# Recognizing the proline-rich loops of a DUF3558 protein

A lone phenylalanine, flanked by an aspartate and a glutamate, marked a proline-rich stretch of loops on the target, a DUF3558 domain-containing protein from a Chloroflexota bacterium. A 93-residue minibinder directed at these loops was altered in steps, each applied to the best design so far, called the template. All structures and binding effects here were model predictions, and experiments might show otherwise.

Target sequence: MTRRRGGRYLPAFLLTVALAGCDSSAPSDANSVAVQAPASVPASACPGAQGYQHANLGYRVCYPRGWVSRDYTAEPGAGGALSVVAFGPAGLPQHVPAATDFEPPLAIRVFAGPKAALEASIAQGNSVTGITVAGEAADRVAVTQEGPAAGELIVILEHDGDTFEIEKGPGTSRQSEFQALLTSFTFAQPAS

Starting binder: MNKGETRRAVGKVMIFLEYYAPEVKEEDKEEIIKELEKIKKVPIEEVEEKFLEVFKKLKEVGLSKESFKKLAQFVKDFGMDDEFVDLVLKVLK

Computed backbone of the complex, before any changes:
């Protein structure tokens, strides 16, 4: 989104794999008035923190008290993602800035399709470690190459035909906030 | 500050001007944004001096003492180290 063109996040060109085979899940839930809206994130799920739940994609995270979440999905630079949600202190802009590269402290991007094509682009020249997120296999990419992206962390996992990128912005700060959000990441029952 | 840190610092100041400095006229913001872009290309040893020049210009065009304190807090909140935070506050001395 706000990153310089380095080829890493141009998987928007690869979003032709947005040919998701799961279109029946949304239409069959068209009479969702019989299905209650998903519960808000209860306070006990995020002790000392705040909860964010994405109704349509079914994920939930905890983020720091006093921070805000911003939905940037409709903003420039979302690159055809199904969702772009960022988290940061109260000064996190309501809209993606026009005048500069924008790098939120934490973000979750979701793309239709499998992770392999996106991961190949992101992992090029970077450190990759296998981890577990939400009970599923995930890859943690650490950007160690000197430059404006140095210190960025990207955790990539595939769930129900979509690819989730859980990201910490560049630099050395916010590592504990990122780890807490990552540890809290889970898939809730989808909202109807 | 290395080149990556410089680009991030420039970006944070630009975001602050765009959203959180309403007392500065838009044409002055545009001029200062051009000066900030130039900082990305100066030698590392000149970066601090160039930021101080920009902060002095911001003061001249009406960025208030209160807004400089908000800028310092903003860059701190969004990941700049204490050295850069102190640089922002240096213009108030």
């Amino acid at each position: 989104m706000t990153r310089r063109r380095g080829g890493r996040y141009l998987p928007a060109f690869l979003l032709t794999v947005a040919l998701a085979g799961c279109d029946s899940s949304a239409p069959s839930d068209a009479n969702s008035v019989a299905v209650q809206a998903p519960a808000s994130v209860p306070a006990s799920a995020c002790p000392g923190a705040q909860g964010y739940q994405h109704a349509n994609l079914g994920y939930r995270v905890c983020y720091p008290r006093g921070w805000v979440s911003r939905d940037y999905t409709a903003e420039p630079g979302a690159g055809g993602a199904l969702s772009v949600v960022a988290f940061g202190p109260a000064g996190l802009p309501q809209h993606v800035p026009a005048a500069t590269d924008f790098e939120p402290p934490l973000a979750i991007r979701v793309f239709a399709g499998p992770k392999a094509a996106l991961e190949a682009s992101i992992a090029q020249g970077n450190s990759v470690t296998g981890i577990t997120v939400a009970g599923e296999a995930a890859d943690r990419v650490a950007v160690t190459q000197e430059g404006p992206a140095a210190g960025e962390l990207i955790v990539i996992l595939e769930h129900d035909g979509d690819t989730f990128e859980i990201e910490k912005g560049p630099g050395t700060s916010r590592q504990s906030e990122f780890q807490a959000l990552l540890t809290s990441f889970t898939f809730a029952q989808p909202a109807s | 500050m290395n080149k990556g840190e410089t680009r991030r610092a420039v970006g944070k100041v630009m975001i602050f001007l765009e959203y959180y400095a309403p007392e500065v006229k838009e044409e002055d913001k545009e001029e200062i944004i051009k000066e900030l872009e130039k900082i990305k290309k100066v030698p590392i040893e000149e970066v601090e001096e160039k930021f101080l020049e920009v902060f002095k210009k911001l003061k001249e065009v009406g960025l208030s003492k209160e807004s400089f304190k908000k800028l310092a807090q903003f860059v701190k909140d969004f990941g700049m180290d204490d050295e850069f935070v102190d640089l922002v506050l240096k213009v108030l001395k």

The binder's helix 1 ran along the target loop containing that phenylalanine, F102, and also reached target P148 and P170. Helix 4 lay against target P89, G91, L92 and P105.

## The loop around target F102

Step 1 made the substitution M14->K in helix 1, where the methionine had rested against target T100. Predicted binding was weaker, and the starting design remained the template. The variant could not be placed reliably on the target. A charged tip may suit this spot less well than a nonpolar one.

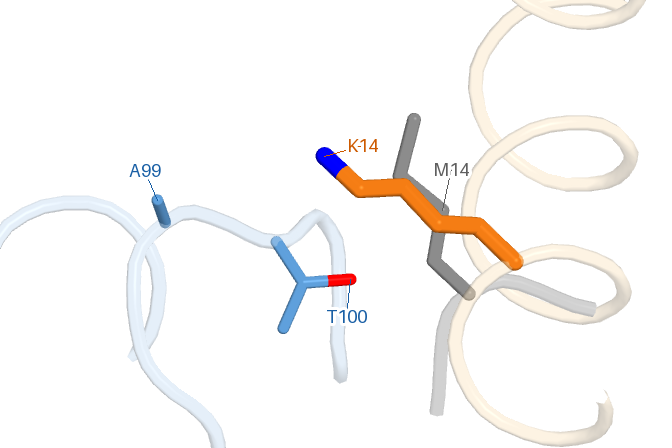
M14->K beside target A99 and T100, with the old side chain gray, the new one orange and target residues blue. These views use one predicted model apiece and draw its polar contacts as dashes; the text goes by what most predictions agree on, which may be fewer bonds.

Step 2 combined I15->L in helix 1 with F78->Y in helix 4. The isoleucine had touched target P97, T100 and F102, while the phenylalanine sat among target P89, G91, L92 and P105. The pair scored below the template and was dropped. No dependable arrangement emerged to show whether the shifted branch or the added hydroxyl was responsible.

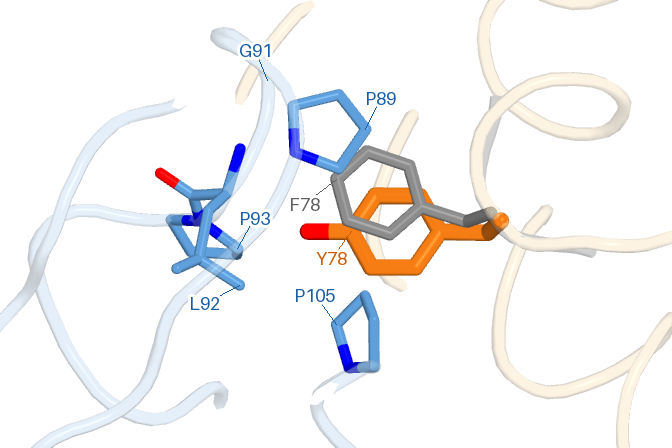
F78->Y laid onto the template's pose, with target P89, G91, L92, P93 and P105.

Step 3 introduced R7->I, I15->W and Y20->W along helix 1. R7 had formed a salt bridge with target D101 and touched P148, I15 had lain against target P97, T100 and F102, and Y20 had leaned on target G91 and hydrogen-bonded to its backbone. The combination was predicted to improve binding and became the template.

I7 kept the P148 contact without the salt bridge, W20 preserved the tyrosine's interactions, and W15 spread across target P93, P97, F102 and E103. Binder E18 also gained contact with target A98 and a hydrogen bond to the A99 backbone. Aromatic faces stack well on proline rings, which made W15 a plausible contributor, though it was never tested alone.

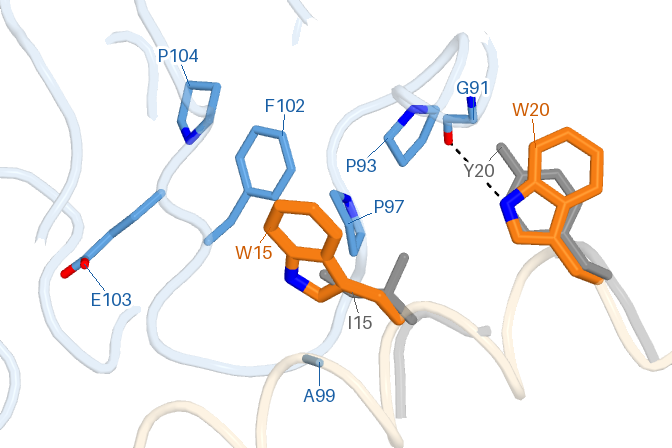
I15->W and Y20->W among target G91, P93, P97, F102 and E103.

## The start of helix 1 and the patch around target G91

Step 4 paired G4->F with F78->W. The glycine, early in helix 1, had only grazed target G147 and P148, whereas F78 occupied the patch between target P89 and P105. The variant came out far behind in the prediction and was discarded. Its position on the target was uncertain, and either larger side chain might have crowded the interface.

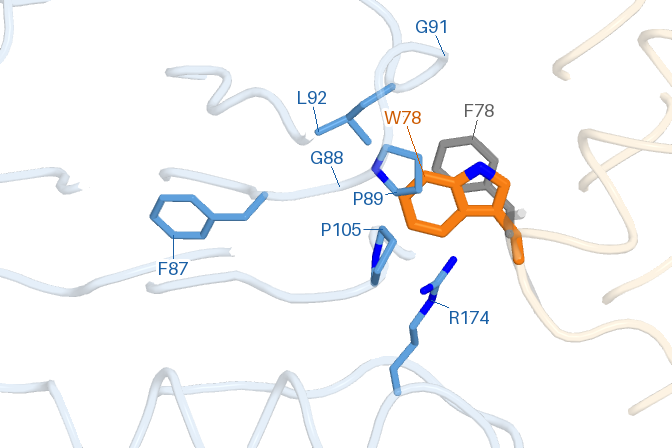
F78->W superimposed on the template's pose, near target F87, P89, L92, P105 and R174.

Step 5 made N2->D, in a binder loop with no lasting target contact, and I7->V, where the isoleucine had touched target P148. This design scored above the template and replaced it. V7 still met P148 and D2 remained unengaged, so the contacts did not explain the gain.

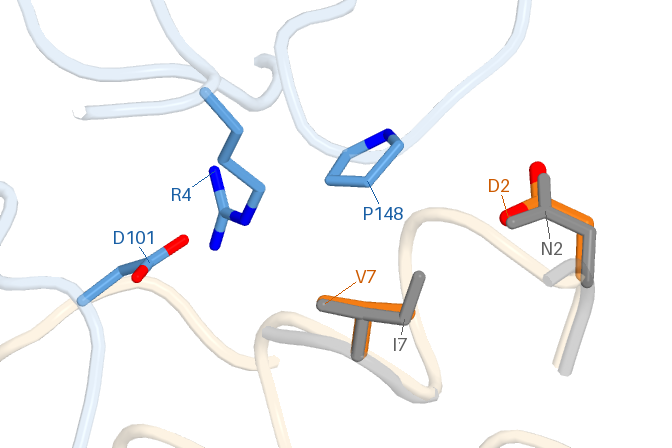
I7->V and N2->D, shown with target R4, D101 and P148.

Step 6 made W20->Y alone, replacing a ring that had rested on target G91 and hydrogen-bonded to its backbone. Predicted binding was stronger, and the tyrosine was carried forward. It kept the hydrogen bond while losing the close packing, which suggested that extra ring surface was unhelpful here and that step 3 had gained despite W20.

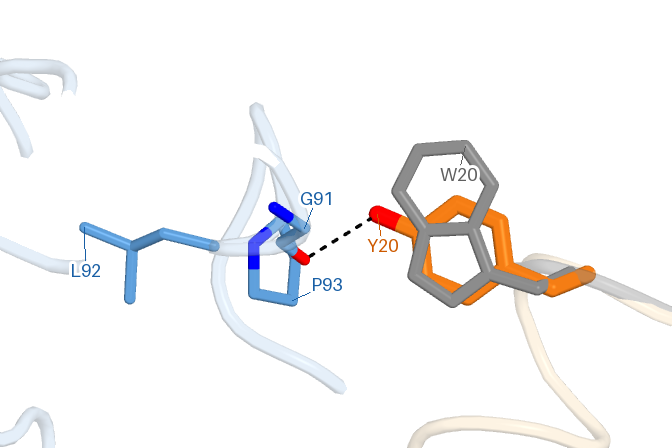
W20->Y next to target G91, L92 and P93.

Step 7 joined Y20->W to K76->H. The tyrosine had bonded to the target's G91 backbone, while the lysine, on helix 4, had no persistent partner on the target. By the model, the variant was less likely to bind, so the template stood. W20 again lay on G91 and bonded to it, and H76 stayed clear. The result agreed with a preference for tyrosine, although the histidine may also have mattered.

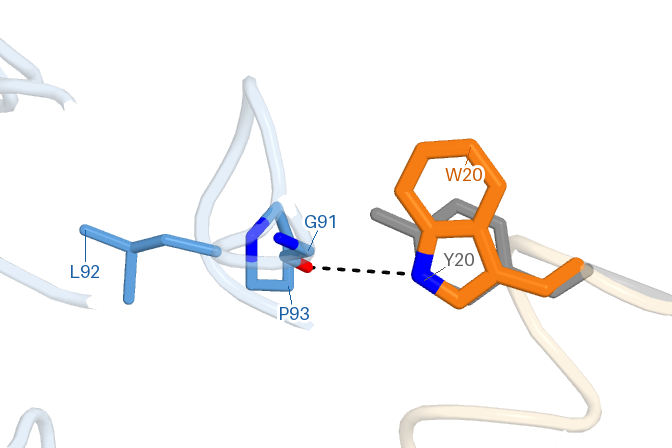
Y20->W alongside target G91, L92 and P93.

## Helix 4 and the target's backbone at A98 and A99

Step 8 brought together E18->D and F78->Q. The glutamate had lain along target P97 and A98, hydrogen-bonding to the backbone of A98 and A99, and F78 had covered target P89, G91, L92 and P105. The substitutions were predicted to impair binding severely and were not kept. No trustworthy complex was obtained. Aspartate may have been too short to reach the backbone, and glutamine too polar for the nonpolar patch.

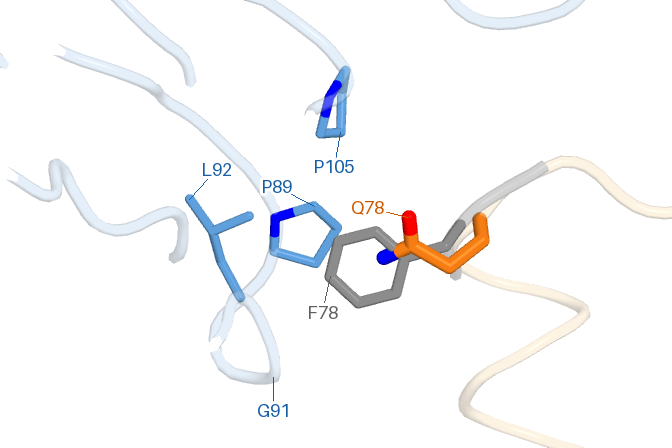
F78->Q overlaid on the template's pose, with target P89, G91, L92 and P105.

In step 9, G4->M accompanied F78->Q, replacing the glycine that skimmed target G147 and P148 and the ring beside target L92. Predicted binding was much weaker, leaving the template unchanged. Again the binder had no settled placement. The shared glutamine was the natural suspect, though neither step isolated it.

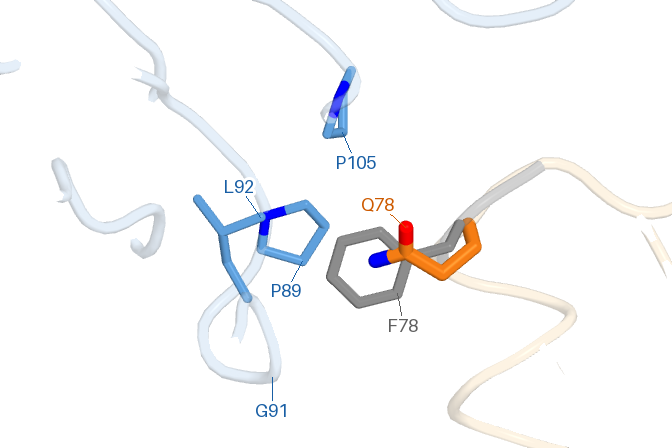
F78->Q from this variant, set on the template's pose beside target P89, G91, L92 and P105.

Step 10 combined E30->Q and F78->Y. E30, on helix 2, had made no regular target contact, while F78 had filled the patch from target P89 to P105. The design scored far below the template and was set aside. Its binding geometry was unreliable, but since E30 lay outside the interface, the likelier cause was a hydroxyl pushed into nonpolar surroundings.

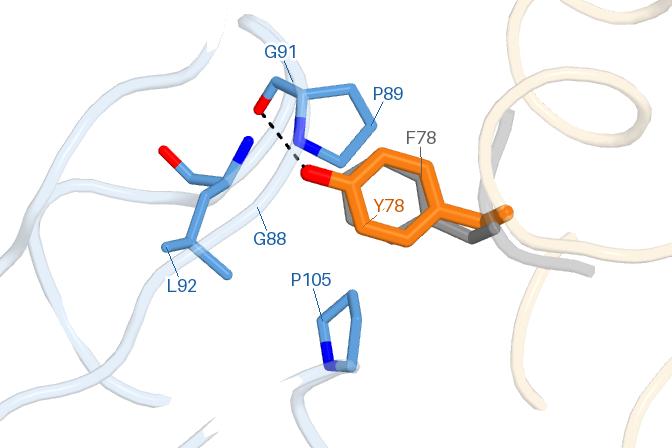
F78->Y with target G88, P89, G91, L92 and P105.

Step 11 made only E18->Y, removing the carboxylate that had engaged the backbone of target A98 and A99. It came out far behind in the prediction, and glutamate was retained. Y18 still touched target P97 and A98 and bonded to A98, but the A99 bond disappeared, as did one between binder Y19 and the target's V96 backbone. A carboxylate can accept hydrogen bonds from neighboring backbone amides at once, a role that a bulky phenol apparently could not fill.

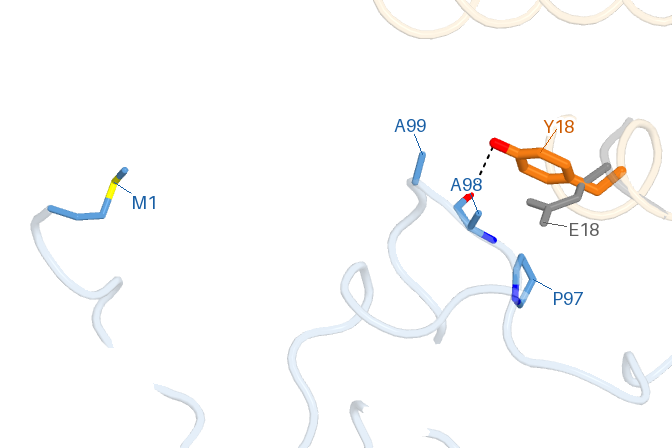
E18->Y facing target P97, A98 and A99.

## Target P148, P170 and the acidic pair

Step 12 introduced R8->F and F74->L. The arginine, on helix 1, had hydrogen-bonded to the backbone of target P148 and rested on P170, while F74, on helix 4, had merely brushed target G91. The model rated the variant much less likely to bind, and it was dropped. It yielded no clear binding arrangement. Phenylalanine's side chain cannot donate that hydrogen bond, which may have contributed.

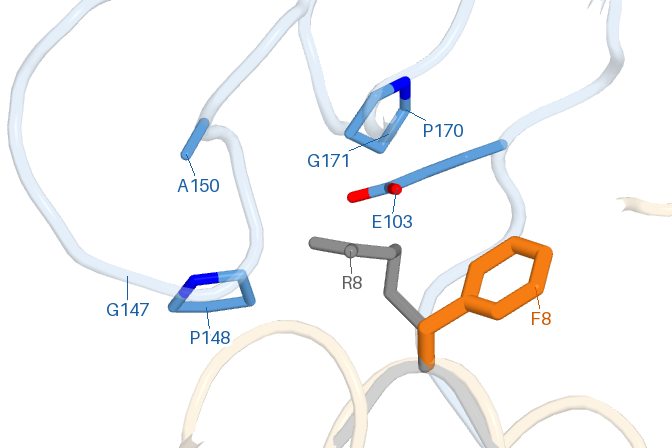
R8->F laid onto the template's pose, near target E103, G147, P148 and P170.

Step 13 coupled R8->V with G11->K, changing the arginine that held target P148 and P170 and a helix 1 glycine in faint contact with target T100. Predicted binding fell sharply, so neither substitution was kept. V8 scarcely reached P148. K11 formed salt bridges with target D101 and E103, and binder K12 gained a hydrogen bond to the E103 backbone. These additions probably could not repay the loss of R8.

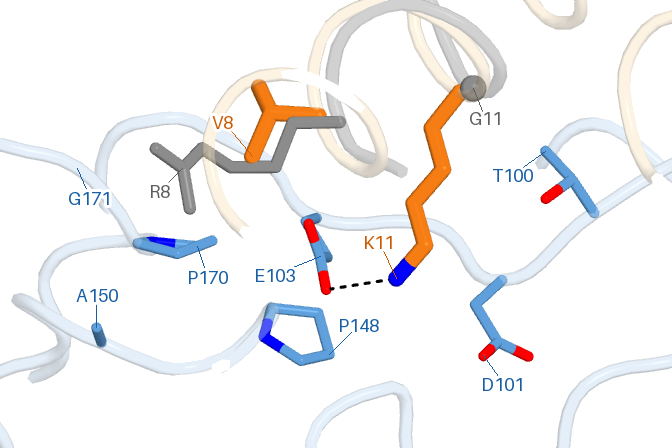
R8->V and G11->K with target T100, D101, E103, P148 and P170.

Step 14 made G4->E, G11->E and D77->T. G4 had lightly touched target G147 and P148, and G11 target T100. D77, on helix 4, had rested on target P89 and hydrogen-bonded through its own backbone to target R174. The trio scored far below the template, which stayed in place. No credible complex resulted. Repulsion between E11 and the target's D101 and E103 was one possible cause among several.

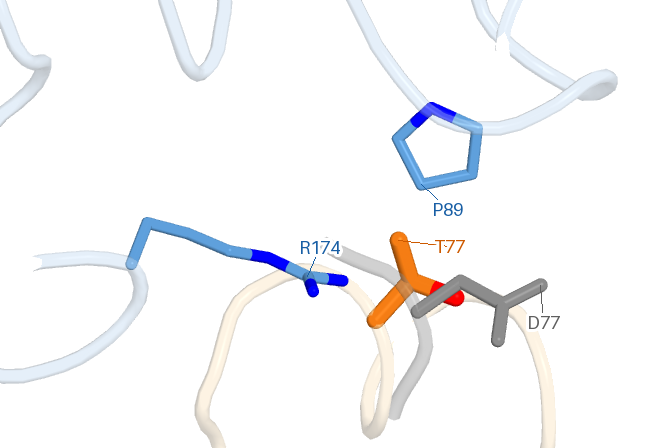
D77->T superimposed on the template's pose, beside target P89 and R174.

Step 15 paired G11->R with K76->E, at the glycine bordering target T100 and a lysine without sustained target contact. Predicted binding was much stronger, and both substitutions were adopted. R11 lay against target D101 and E103 and formed salt bridges with them, while E76 remained unengaged. Binder W15 gained contact with target L92, although binder Y19 lost its contact with target P97 and its hydrogen bond to the H95 backbone. Charge pairing, this time with R8 intact, was the likely benefit, but a contribution from E76 could not be excluded.

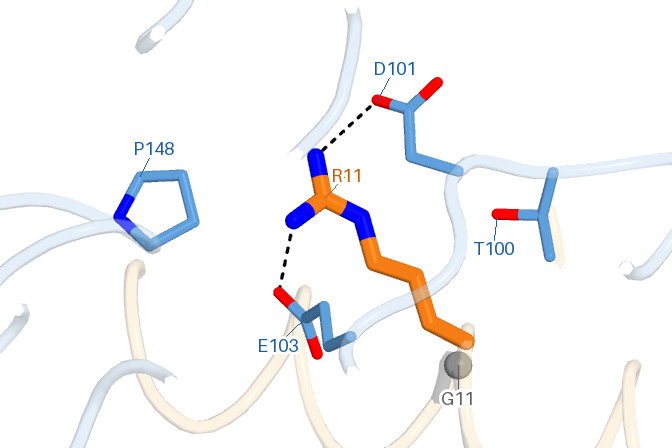
G11->R among target T100, D101, E103 and P148.

## The interface as a whole

The design from step 15 was the best overall and came out far ahead of the start in the prediction, with a confidently modelled interface. It carried N2->D, R7->V, G11->R, I15->W and K76->E.

Final binder: MDKGETVRAVRKVMWFLEYYAPEVKEEDKEEIIKELEKIKKVPIEEVEEKFLEVFKKLKEVGLSKESFKKLAQFVEDFGMDDEFVDLVLKVLK

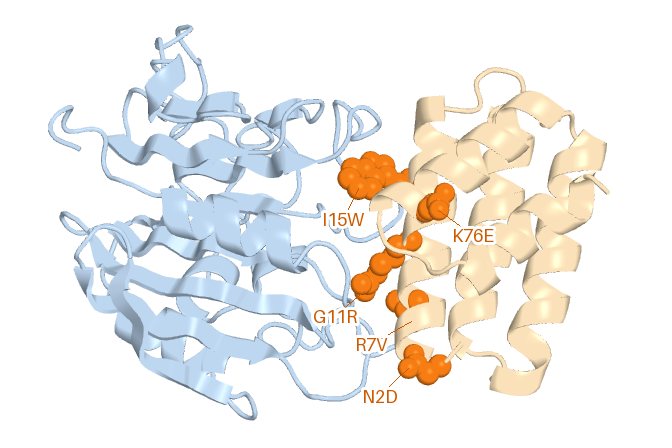
The final complex, with the target pale blue, the binder pale orange and side chains that differ from the start as orange spheres.

The predictions favored a binder that matched the target's acids, prolines and exposed backbone together. That meant arginine at position 11 facing target D101 and E103, arginine at 8 bonding to the backbone of target G147 and P148, and tryptophan at 15 across target L92, P93, P97 and F102. Glutamate at 18 and tyrosines at 19 and 20 supplied further hydrogen bonds to the target backbone. Phenylalanine at 78 covered the patch between target P89 and P105, methionine at 14 met target T100, and valine sufficed at 7.

Single substitutions argued against lysine at 14, tyrosine at 18 and tryptophan at 20. Every variant that replaced binder F78, R8 or G4 also had weaker predicted binding, though always alongside other changes. The predictions thus favored leaving those positions alone, and adding positive charge opposite the acidic pair while preserving the arginine at 8.